# Side-chain changes in an antibody Fv against a RelE/ParE family toxin

The target is a type II toxin-antitoxin system RelE/ParE family toxin from Aeromonas hydrophila.

Target sequence: MFNVSITQTAIECALDIEAFNTPKLGQDKAQALAESLLDDAEEHLSENPMRFRVCPSLASFGVVIRERIDDRRYRTLFSVDEVKGSVEVLLILHERQDIQGALTRHLLSYKLE

Starting Fv, numbered sequentially along each of VH and VL: VH: EVQLQESGAELMKPGASVKISCKATGYTFTKHFMEWIKQRPGHSLEWIGEIDPDDGNAYYNEKVKGKVTFTADASSNTAYMQLSSLTSEDSAVYYCARGRSRGGYWGQGTTLTVSS VL: DIELTQSPATLSVTPGDSVSLSCRASQSVEANLHWYQQKSHESPRLLIKYAAIRVSGIPSRFSGSGSGTDFTLSINSVETEDFGVYFCQQDYDLPITFGGGTKLDIK

This is the structural model for those sequences.
């Protein structure tokens, strides 16, 4: 079983999803959505995370980041360290969000910190 | 519904060994680490270690090296913690809890009293 | 080991007051910090995970903030059922560690 950890950037993504959905769903349901995205990532990525494909748009830039898309159309971007047996969740985005833009904003900000 | 049921309170003498159980229901036992936590009266919580019930690999706090052994039985959905060479410092409540950030599910605690 | 320092050790308030509890980590844990409530003779109850994600069923008067080394649990308009001890916990690195706790008492 792989150890799944959630990065600060991925938590920021979950909070953005909560905030975006609060006007439509109300505070309690939007919060439950954010929590479920994190719980689902931990559950589904702890076993055989290599079964999920490398994100095609990032592969063209030589970046090996894998993706899982759930039934609610949320995309979870993660890296796998097979030697350590660990998974790091990097981003959680709705399917229609711009992946390259999100990575540029979050990864550049993360690295400069 | 996720539930963790621990074995009952134990009264032990110094030098003995004890085995505390934690039976899990309401989820797939082998998909989550099981944590063990100690709480002495008037003290904070202390992580003892964790076990992966899928492969039986255990990870221990260095402070308990040689004192504690974890096992798990997937056929009964039960995790075990054995404490050896008991001293009064081992008197505490012992909790099992389901995996790290998912550790919102805790057993009821097992009170261990070691008295001479 | 990552040390978590909670302050204050005890906080006495009247129901209806709003409070903030502090947890400081000896090194960055990113957002891998979680808050628990423990009442007398009960198991700890998870309130906030990942610094800011409220667990389903936890009242909205509880909120968390912070990242890196400095974290805050806020309780808006404390109710009588909120009295007890609050712990922070990190799982960024092993060993998993807990803060010393903040006791929230009735004034």
């Amino acid at each position: 079983m792989f150890n799944v950890s959630i990065t600060q950037t991925a938590i920021e993504c979950a909070l953005d999803i909560e905030a975006f959905n609060t006007p439509k769903l109300g505070q309690d349901k939007a919060q439950a959505l954010a929590e479920s995205l994190l719980d689902d990532a931990e559950e589904h990525l702890s076993e055989n995370p290599m079964r999920f494909r490398v994100c095609p748009s990032l592969a063209s830039f030589g970046v090996v980041i894998r993706e899982r898309i759930d039934d609610r159309r949320y995309r979870t971007l993660f890296s796998v360290d097979e030697v350590k047996g660990s998974v790091e969740v990097l981003l959680i985005l709705h399917e229609r969000q711009d992946i390259q833009g999100a990575l540029t904003r979050h990864l550049l900000s993360y690295k400069l910190e | 519904e996720v539930q963790l049921q621990e074995s009952g309170a134990e009264l032990m003498k110094p030098g003995a060994s004890v085995k505390i159980s934690c039976k899990a229901t309401g989820y797939t036992f082998t998909k989550h680490f099981m944590e063990w936590i100690k709480q002495r009266p008037g003290h904070s919580l202390e992580w003892i270690g964790e076990i992966d019930p899928d492969d039986g690999n255990a990870y221990y706090n260095e402070k308990v090296k040689g004192k504690v052994t974890f096992t798990a039985d997937a056929s009964s959905n039960t995790a075990y913690m054995q404490l050896s060479s008991l001293t009064s410092e081992d008197s505490a409540v012992y909790y099992c809890a389901r995996g790290r950030s998912r550790g919102g599910y805790w057993g009821q605690g097992t009170t261990l009293t070691v008295s001479s | 080991d990552i040390e978590l320092t909670q302050s204050p050790a005890t906080l006495s308030v009247t129901p209806g007051d709003s409070v903030s509890l502090s947890c400081r980590a000896s090194q960055s844990v990113e957002a891998n910090l979680h808050w628990y409530q423990q009442k007398s003779h009960e198991s700890p109850r998870l309130l906030i995970k990942y610094a800011a994600i409220r667990v389903s069923g936890i009242p909205s008067r509880f909120s968390g903030s912070g990242s890196g080394t400095d974290f805050t649990l806020s309780i808006n308009s404390v109710e009588t059922e909120d009295f007890g001890v609050y712990f922070c916990q990190q799982d960024y690195d092993l060993p998993i560690t807990f803060g010393g706790g903040t006791k929230l008492d009735i004034k």

All structures and binding outcomes described here are computed predictions, and none has been measured.

## Trial 1: VH R100S

Against the starting design, which is the initial baseline, VH R100S is predicted to bind far worse. VH R100, in CDR-H3, hydrogen-bonds to target N3, whereas the serine variant cannot be placed reliably on the target. The reach or positive charge of arginine probably matters, and R100 stays.

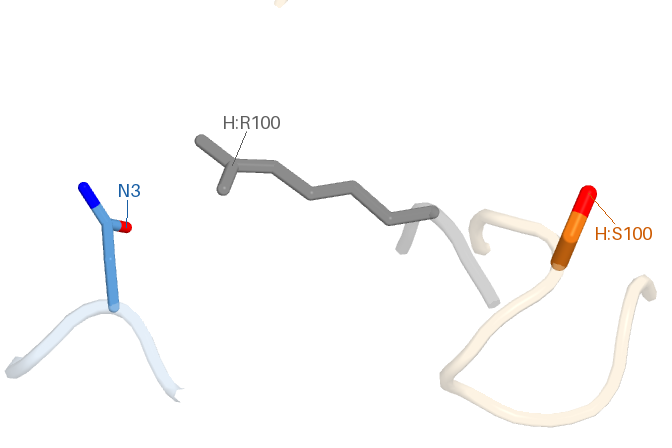
VH R100S laid onto the baseline pose beside target N3, with the old side chain gray, the new one orange and the target residue blue. The close-ups each come from a single predicted structure, whose polar contacts are dashed; the discussion ignores those that don't recur across predictions.

## Trial 2: VL V55P

The VL V55P variant and the baseline are expected to bind about equally. Either residue only grazes target E35 from CDR-L2. Nearby, VL S56 loses a hydrogen bond to target E35 while VL R54 gains one to target Q31, and VH R100 settles against target N3. These shifts may cancel, and the change is dropped.

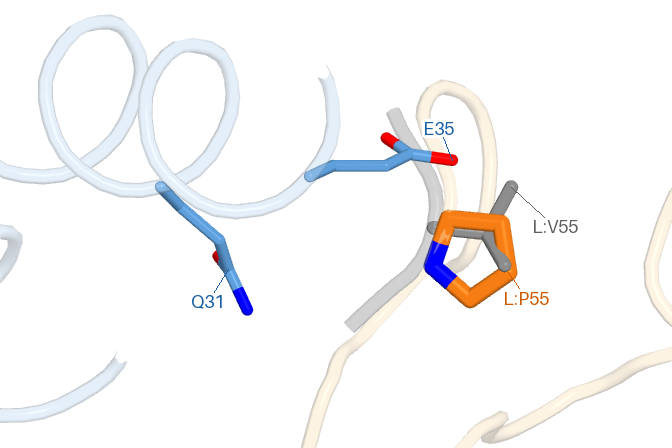
VL V55P with target Q31 and E35.

## Trial 3: VL D91T

Per the model, VL D91T probably enhances recognition of the target. The CDR-L3 aspartate has no steady contact, and threonine only brushes target N3. VL N32 gains packing against target S5, while VL A31 and R54 lose theirs against target Q8 and Q31, respectively. Removing a negative charge near an acidic surface may explain the benefit. This variant becomes the baseline.

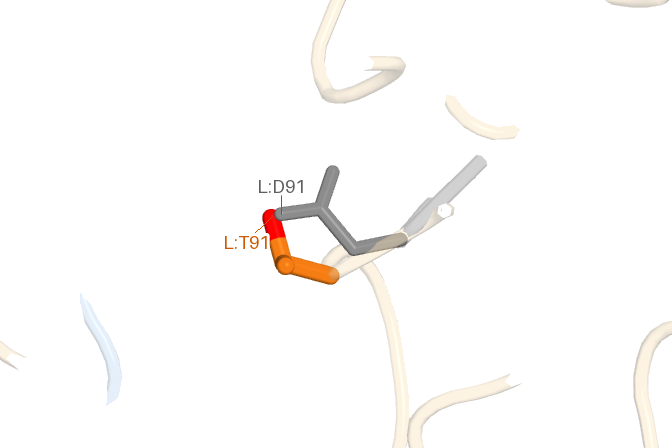
VL D91T, with no target residue near enough to be drawn.

## Trial 4: VH R100E

Carrying VH R100E, the binder forms a weaker predicted interaction than the baseline. In this baseline the arginine only skims target E42, and glutamate makes no lasting contact, although VL R54 regains its packing against target Q31. Both serine and glutamate remove a positive charge, which suggests that it helps even where direct contact is slight. VH R100 is retained.

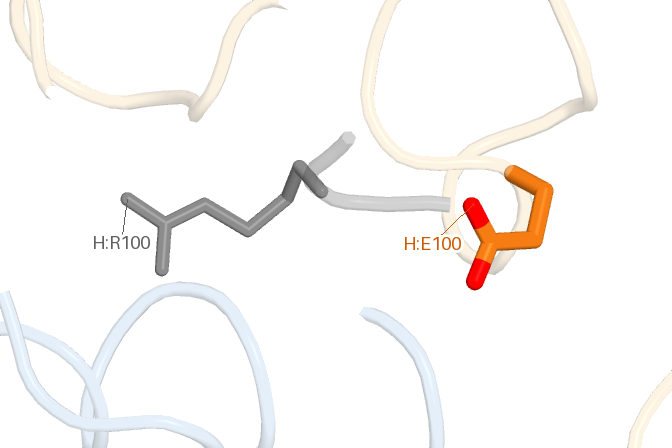
VH R100E, with the old binder laid onto the new pose and no target residue close enough to show.

## Trial 5: VL K49I

For VL K49I against the baseline, the prediction is worse binding. This framework lysine lies against target E35 and forms salt bridges with target E35 and D39. Isoleucine scarcely reaches E35, and VL Y50 loses its hydrogen bond to target E42. New hydrogen bonds from the VH S101 backbone to target E42 and from VL R54 to target Q31 apparently cannot replace the charge pairing. The lysine stays.

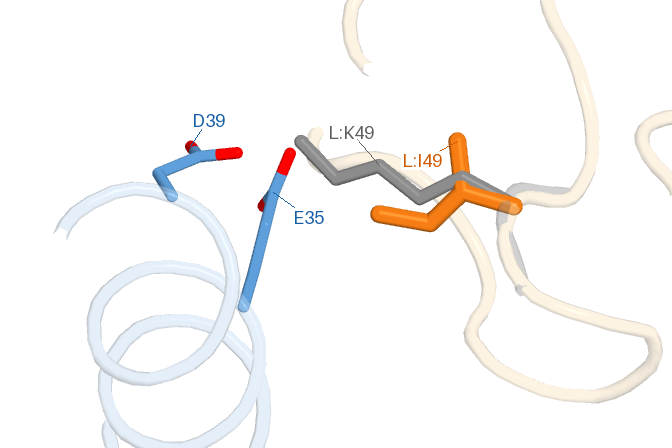
VL K49I with target E35 and D39.

## Trial 6: VL L94K

Compared with the baseline, the VL L94K variant is expected to bind more tightly. Neither residue at this CDR-L3 position contacts the target steadily, so contacts do not explain the gain. Longer-range attraction to the acidic target is one possibility. VL L94K joins D91T in the baseline.

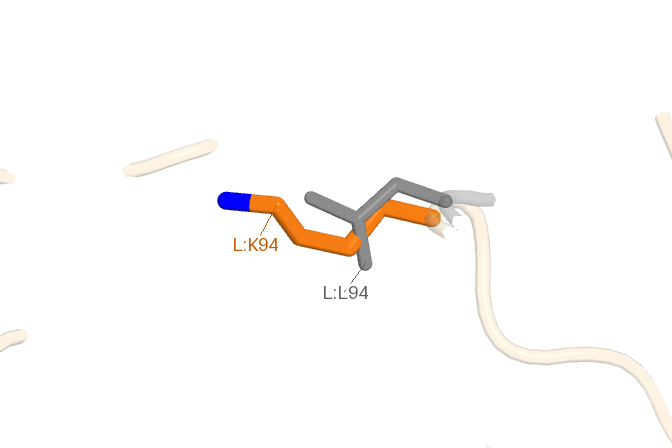
VL L94K, with no target residue near enough to be drawn.

## Trial 7: VL S56D

According to the model, VL S56D probably leaves recognition intact. This CDR-L2 position keeps its backbone hydrogen bond to target E35 but loses the one from the serine hydroxyl. Added packing of VH R102 against target D39 and VL I53 against target I11 may compensate. The hydroxyl appears dispensable, but the baseline is unchanged.

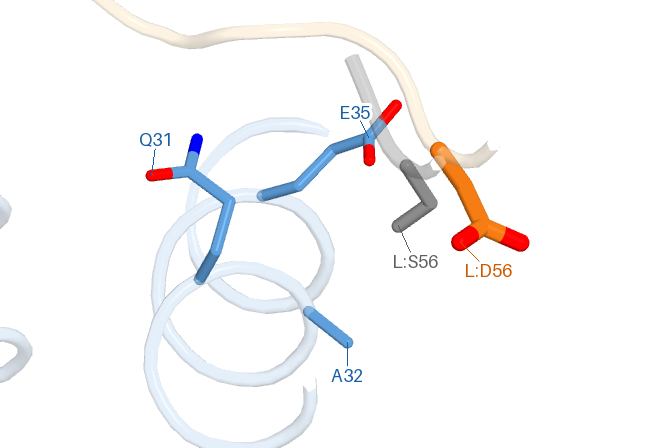
VL S56D with target Q31, A32 and E35.

## Trial 8: VH K31H

With VH K31H, the modelled interaction roughly matches that of the baseline. The CDR-H1 lysine lightly touches target E43 and E47, and histidine is similarly marginal against target M1 and E47. VH D54 also comes close to the like-charged target E47. Position 31 seems peripheral, and the change is not kept.

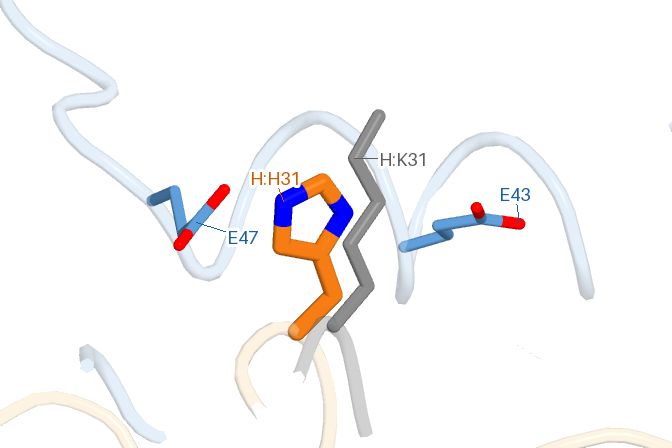
VH K31H with target E43 and E47.

## Trial 9: VL Y92L

Set against the baseline, VL Y92L is computed to bind worse. The CDR-L3 tyrosine rests on target S5 and makes a backbone hydrogen bond to target N3, whereas leucine only grazes both. VL E30 also loses its packing against target T7 and its hydrogen bond to the target Q8 backbone. A shorter, wholly nonpolar side chain may suit this polar strand poorly, and Y92 stays.

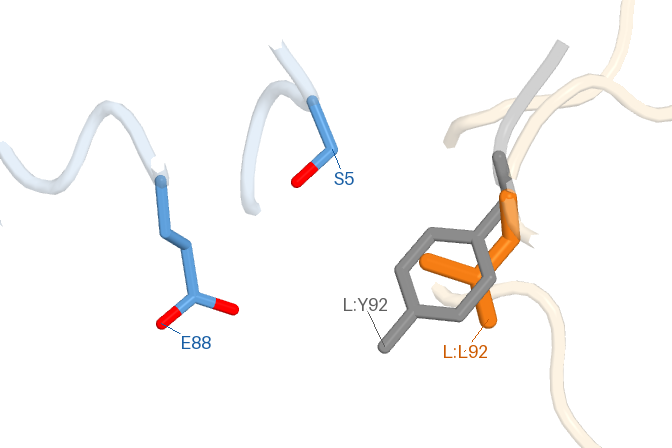
VL Y92L with target S5 and E88.

## Trial 10: VL A52L

The VL A52L variant and the baseline are predicted to bind about the same. In CDR-L2, alanine contacts target L15, and leucine extends to target I11 as well. Elsewhere, VH D54 approaches the like-charged target E47. The helix face seems to accommodate extra hydrophobic bulk without rewarding it, and alanine is kept.

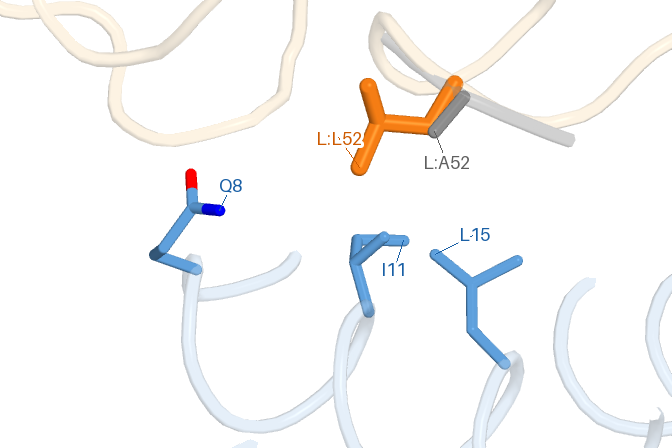
VL A52L with target Q8, I11 and L15.

## Trial 11: VL I53N

Per the model, VL I53N probably impairs recognition. The CDR-L2 isoleucine sits against target L15, E35 and L38, and asparagine keeps only the last two. VH R102 gains contacts with target D39 and a salt bridge to target D40, but these seem not to offset placing a polar amide on a leucine patch. The change is dropped.

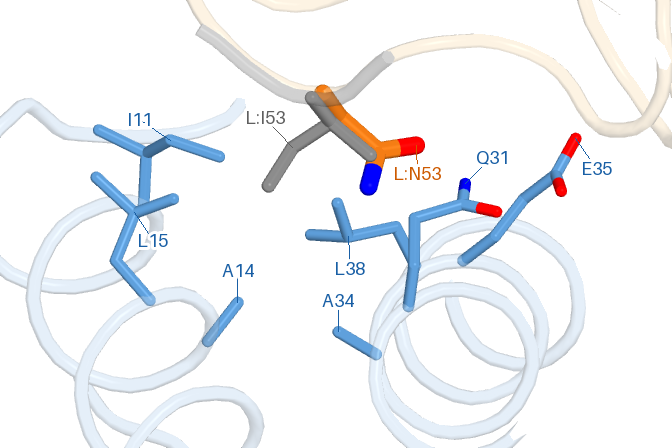
VL I53N with target I11, A14, L15, Q31, A34, E35 and L38.

## Trial 12: VL A31T

Carrying VL A31T, the binder has a weaker computed interaction than the baseline. The CDR-L1 alanine fits against target I11 and shares a backbone-to-backbone hydrogen bond with target I6. Threonine contacts target Q8 instead, and VL E30 loses its hold on target T7 and Q8. VL I53 picks up target I11 and VL E30 leaves the like-charged target E88, apparently without making up the loss. The branched side chain may keep the backbones apart, and alanine stays.

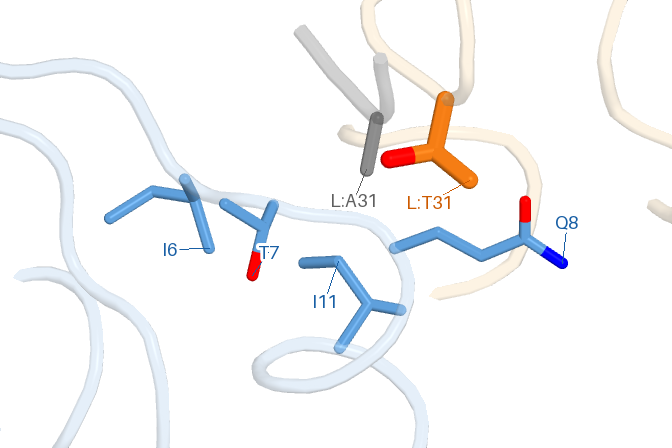
VL A31T with target I6, T7, Q8 and I11.

## Trial 13: VL A51L

For VL A51L against the baseline, the prediction is better binding. Neither residue at this CDR-L2 position has a steady target contact, so the effect is probably indirect, perhaps a small shift in how the Fv sits. VH S101 and R102 gain packing against target E42 and D39, respectively, while VL S67 loses contact with target Q8 and VH D54 nears the like-charged target E47. The change enters the baseline.

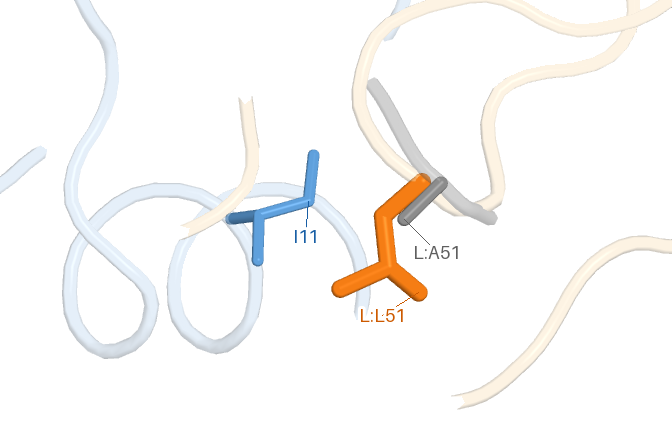
VL A51L with target I11.

## Trial 14: VL Y92R

The VL Y92R variant is expected to bind about as well as the baseline. Arginine exchanges the tyrosine's contacts with target N3 and S5 for a salt bridge with target E88. Unlike leucine, it offers a polar interaction that may repay what is lost. The baseline keeps tyrosine.

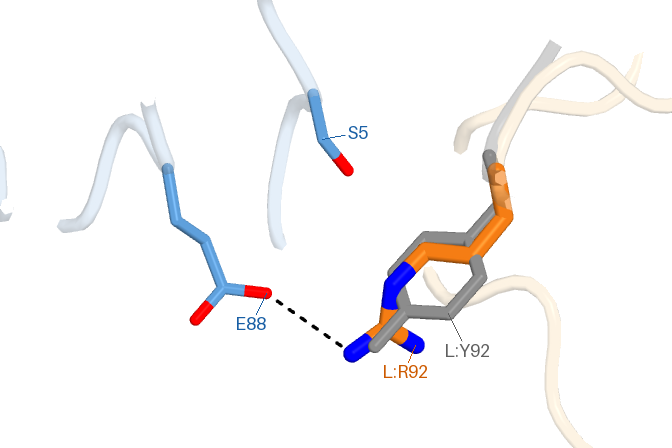
VL Y92R with target S5 and E88.

## Trial 15: VH N57K

The model suggests that VH N57K leaves recognition intact. Neither side chain engages the target steadily from this CDR-H2 position, so any value in added positive charge seems to depend on location. The change is not carried forward.

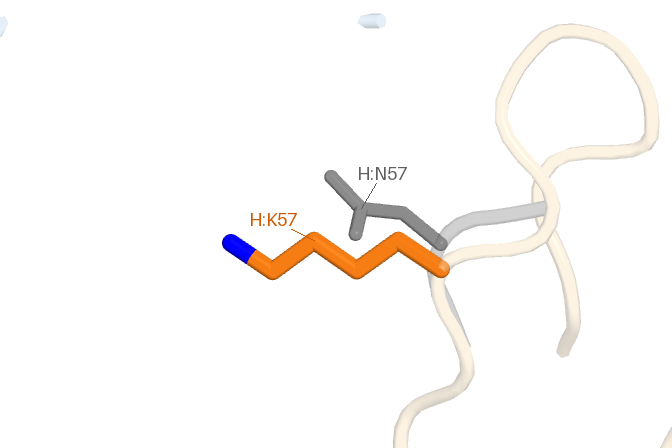
VH N57K, with no target residue near enough to be drawn.

## VL A51L/D91T/L94K

The best design carries VL A51L/D91T/L94K and is predicted to bind far better than the starting Fv, with a confidently modelled interface.

Final sequence: VH: EVQLQESGAELMKPGASVKISCKATGYTFTKHFMEWIKQRPGHSLEWIGEIDPDDGNAYYNEKVKGKVTFTADASSNTAYMQLSSLTSEDSAVYYCARGRSRGGYWGQGTTLTVSS VL: DIELTQSPATLSVTPGDSVSLSCRASQSVEANLHWYQQKSHESPRLLIKYLAIRVSGIPSRFSGSGSGTDFTLSINSVETEDFGVYFCQQTYDKPITFGGGTKLDIK

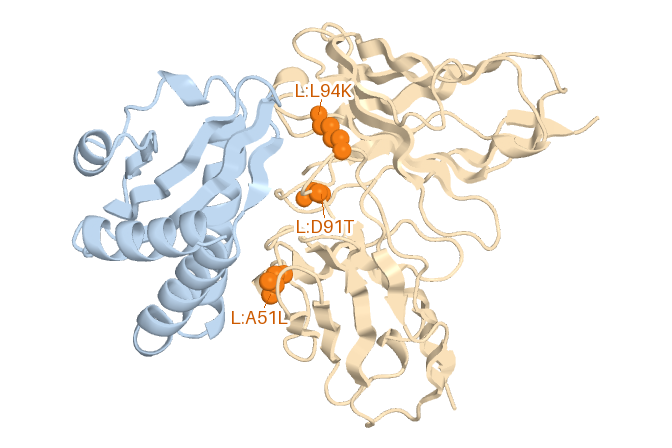
The whole final complex, with the target pale blue, the binder pale orange and the VL A51L/D91T/L94K side chains as orange spheres.

## What the predictions favor

Along the target's acidic helix, the predictions favor positive side chains. VL K49 pairs with target E35 and D39, and VH R102, which no trial varies, pairs with target E43 in the final model. VH R100 hydrogen-bonds to target N3 and is preferred over serine or glutamate.

The hydrophobic patch of target I6, I11, L15 and L38 suits the nonpolar surfaces of VL Y50, A52 and I53. Along the target strand from N3 to I6, the model favors a small residue at VL 31 that permits backbone pairing, supported by VL N32, and a long side chain with a polar end, tyrosine or arginine, at VL 92.

The predicted gains come from positions with little direct contact: leucine at VL 51, threonine at VL 91 and lysine at VL 94. The predictions argue against removing the positive charge at VH 100 or VL 49, making VL 53 polar, branching VL 31 or placing leucine at VL 92.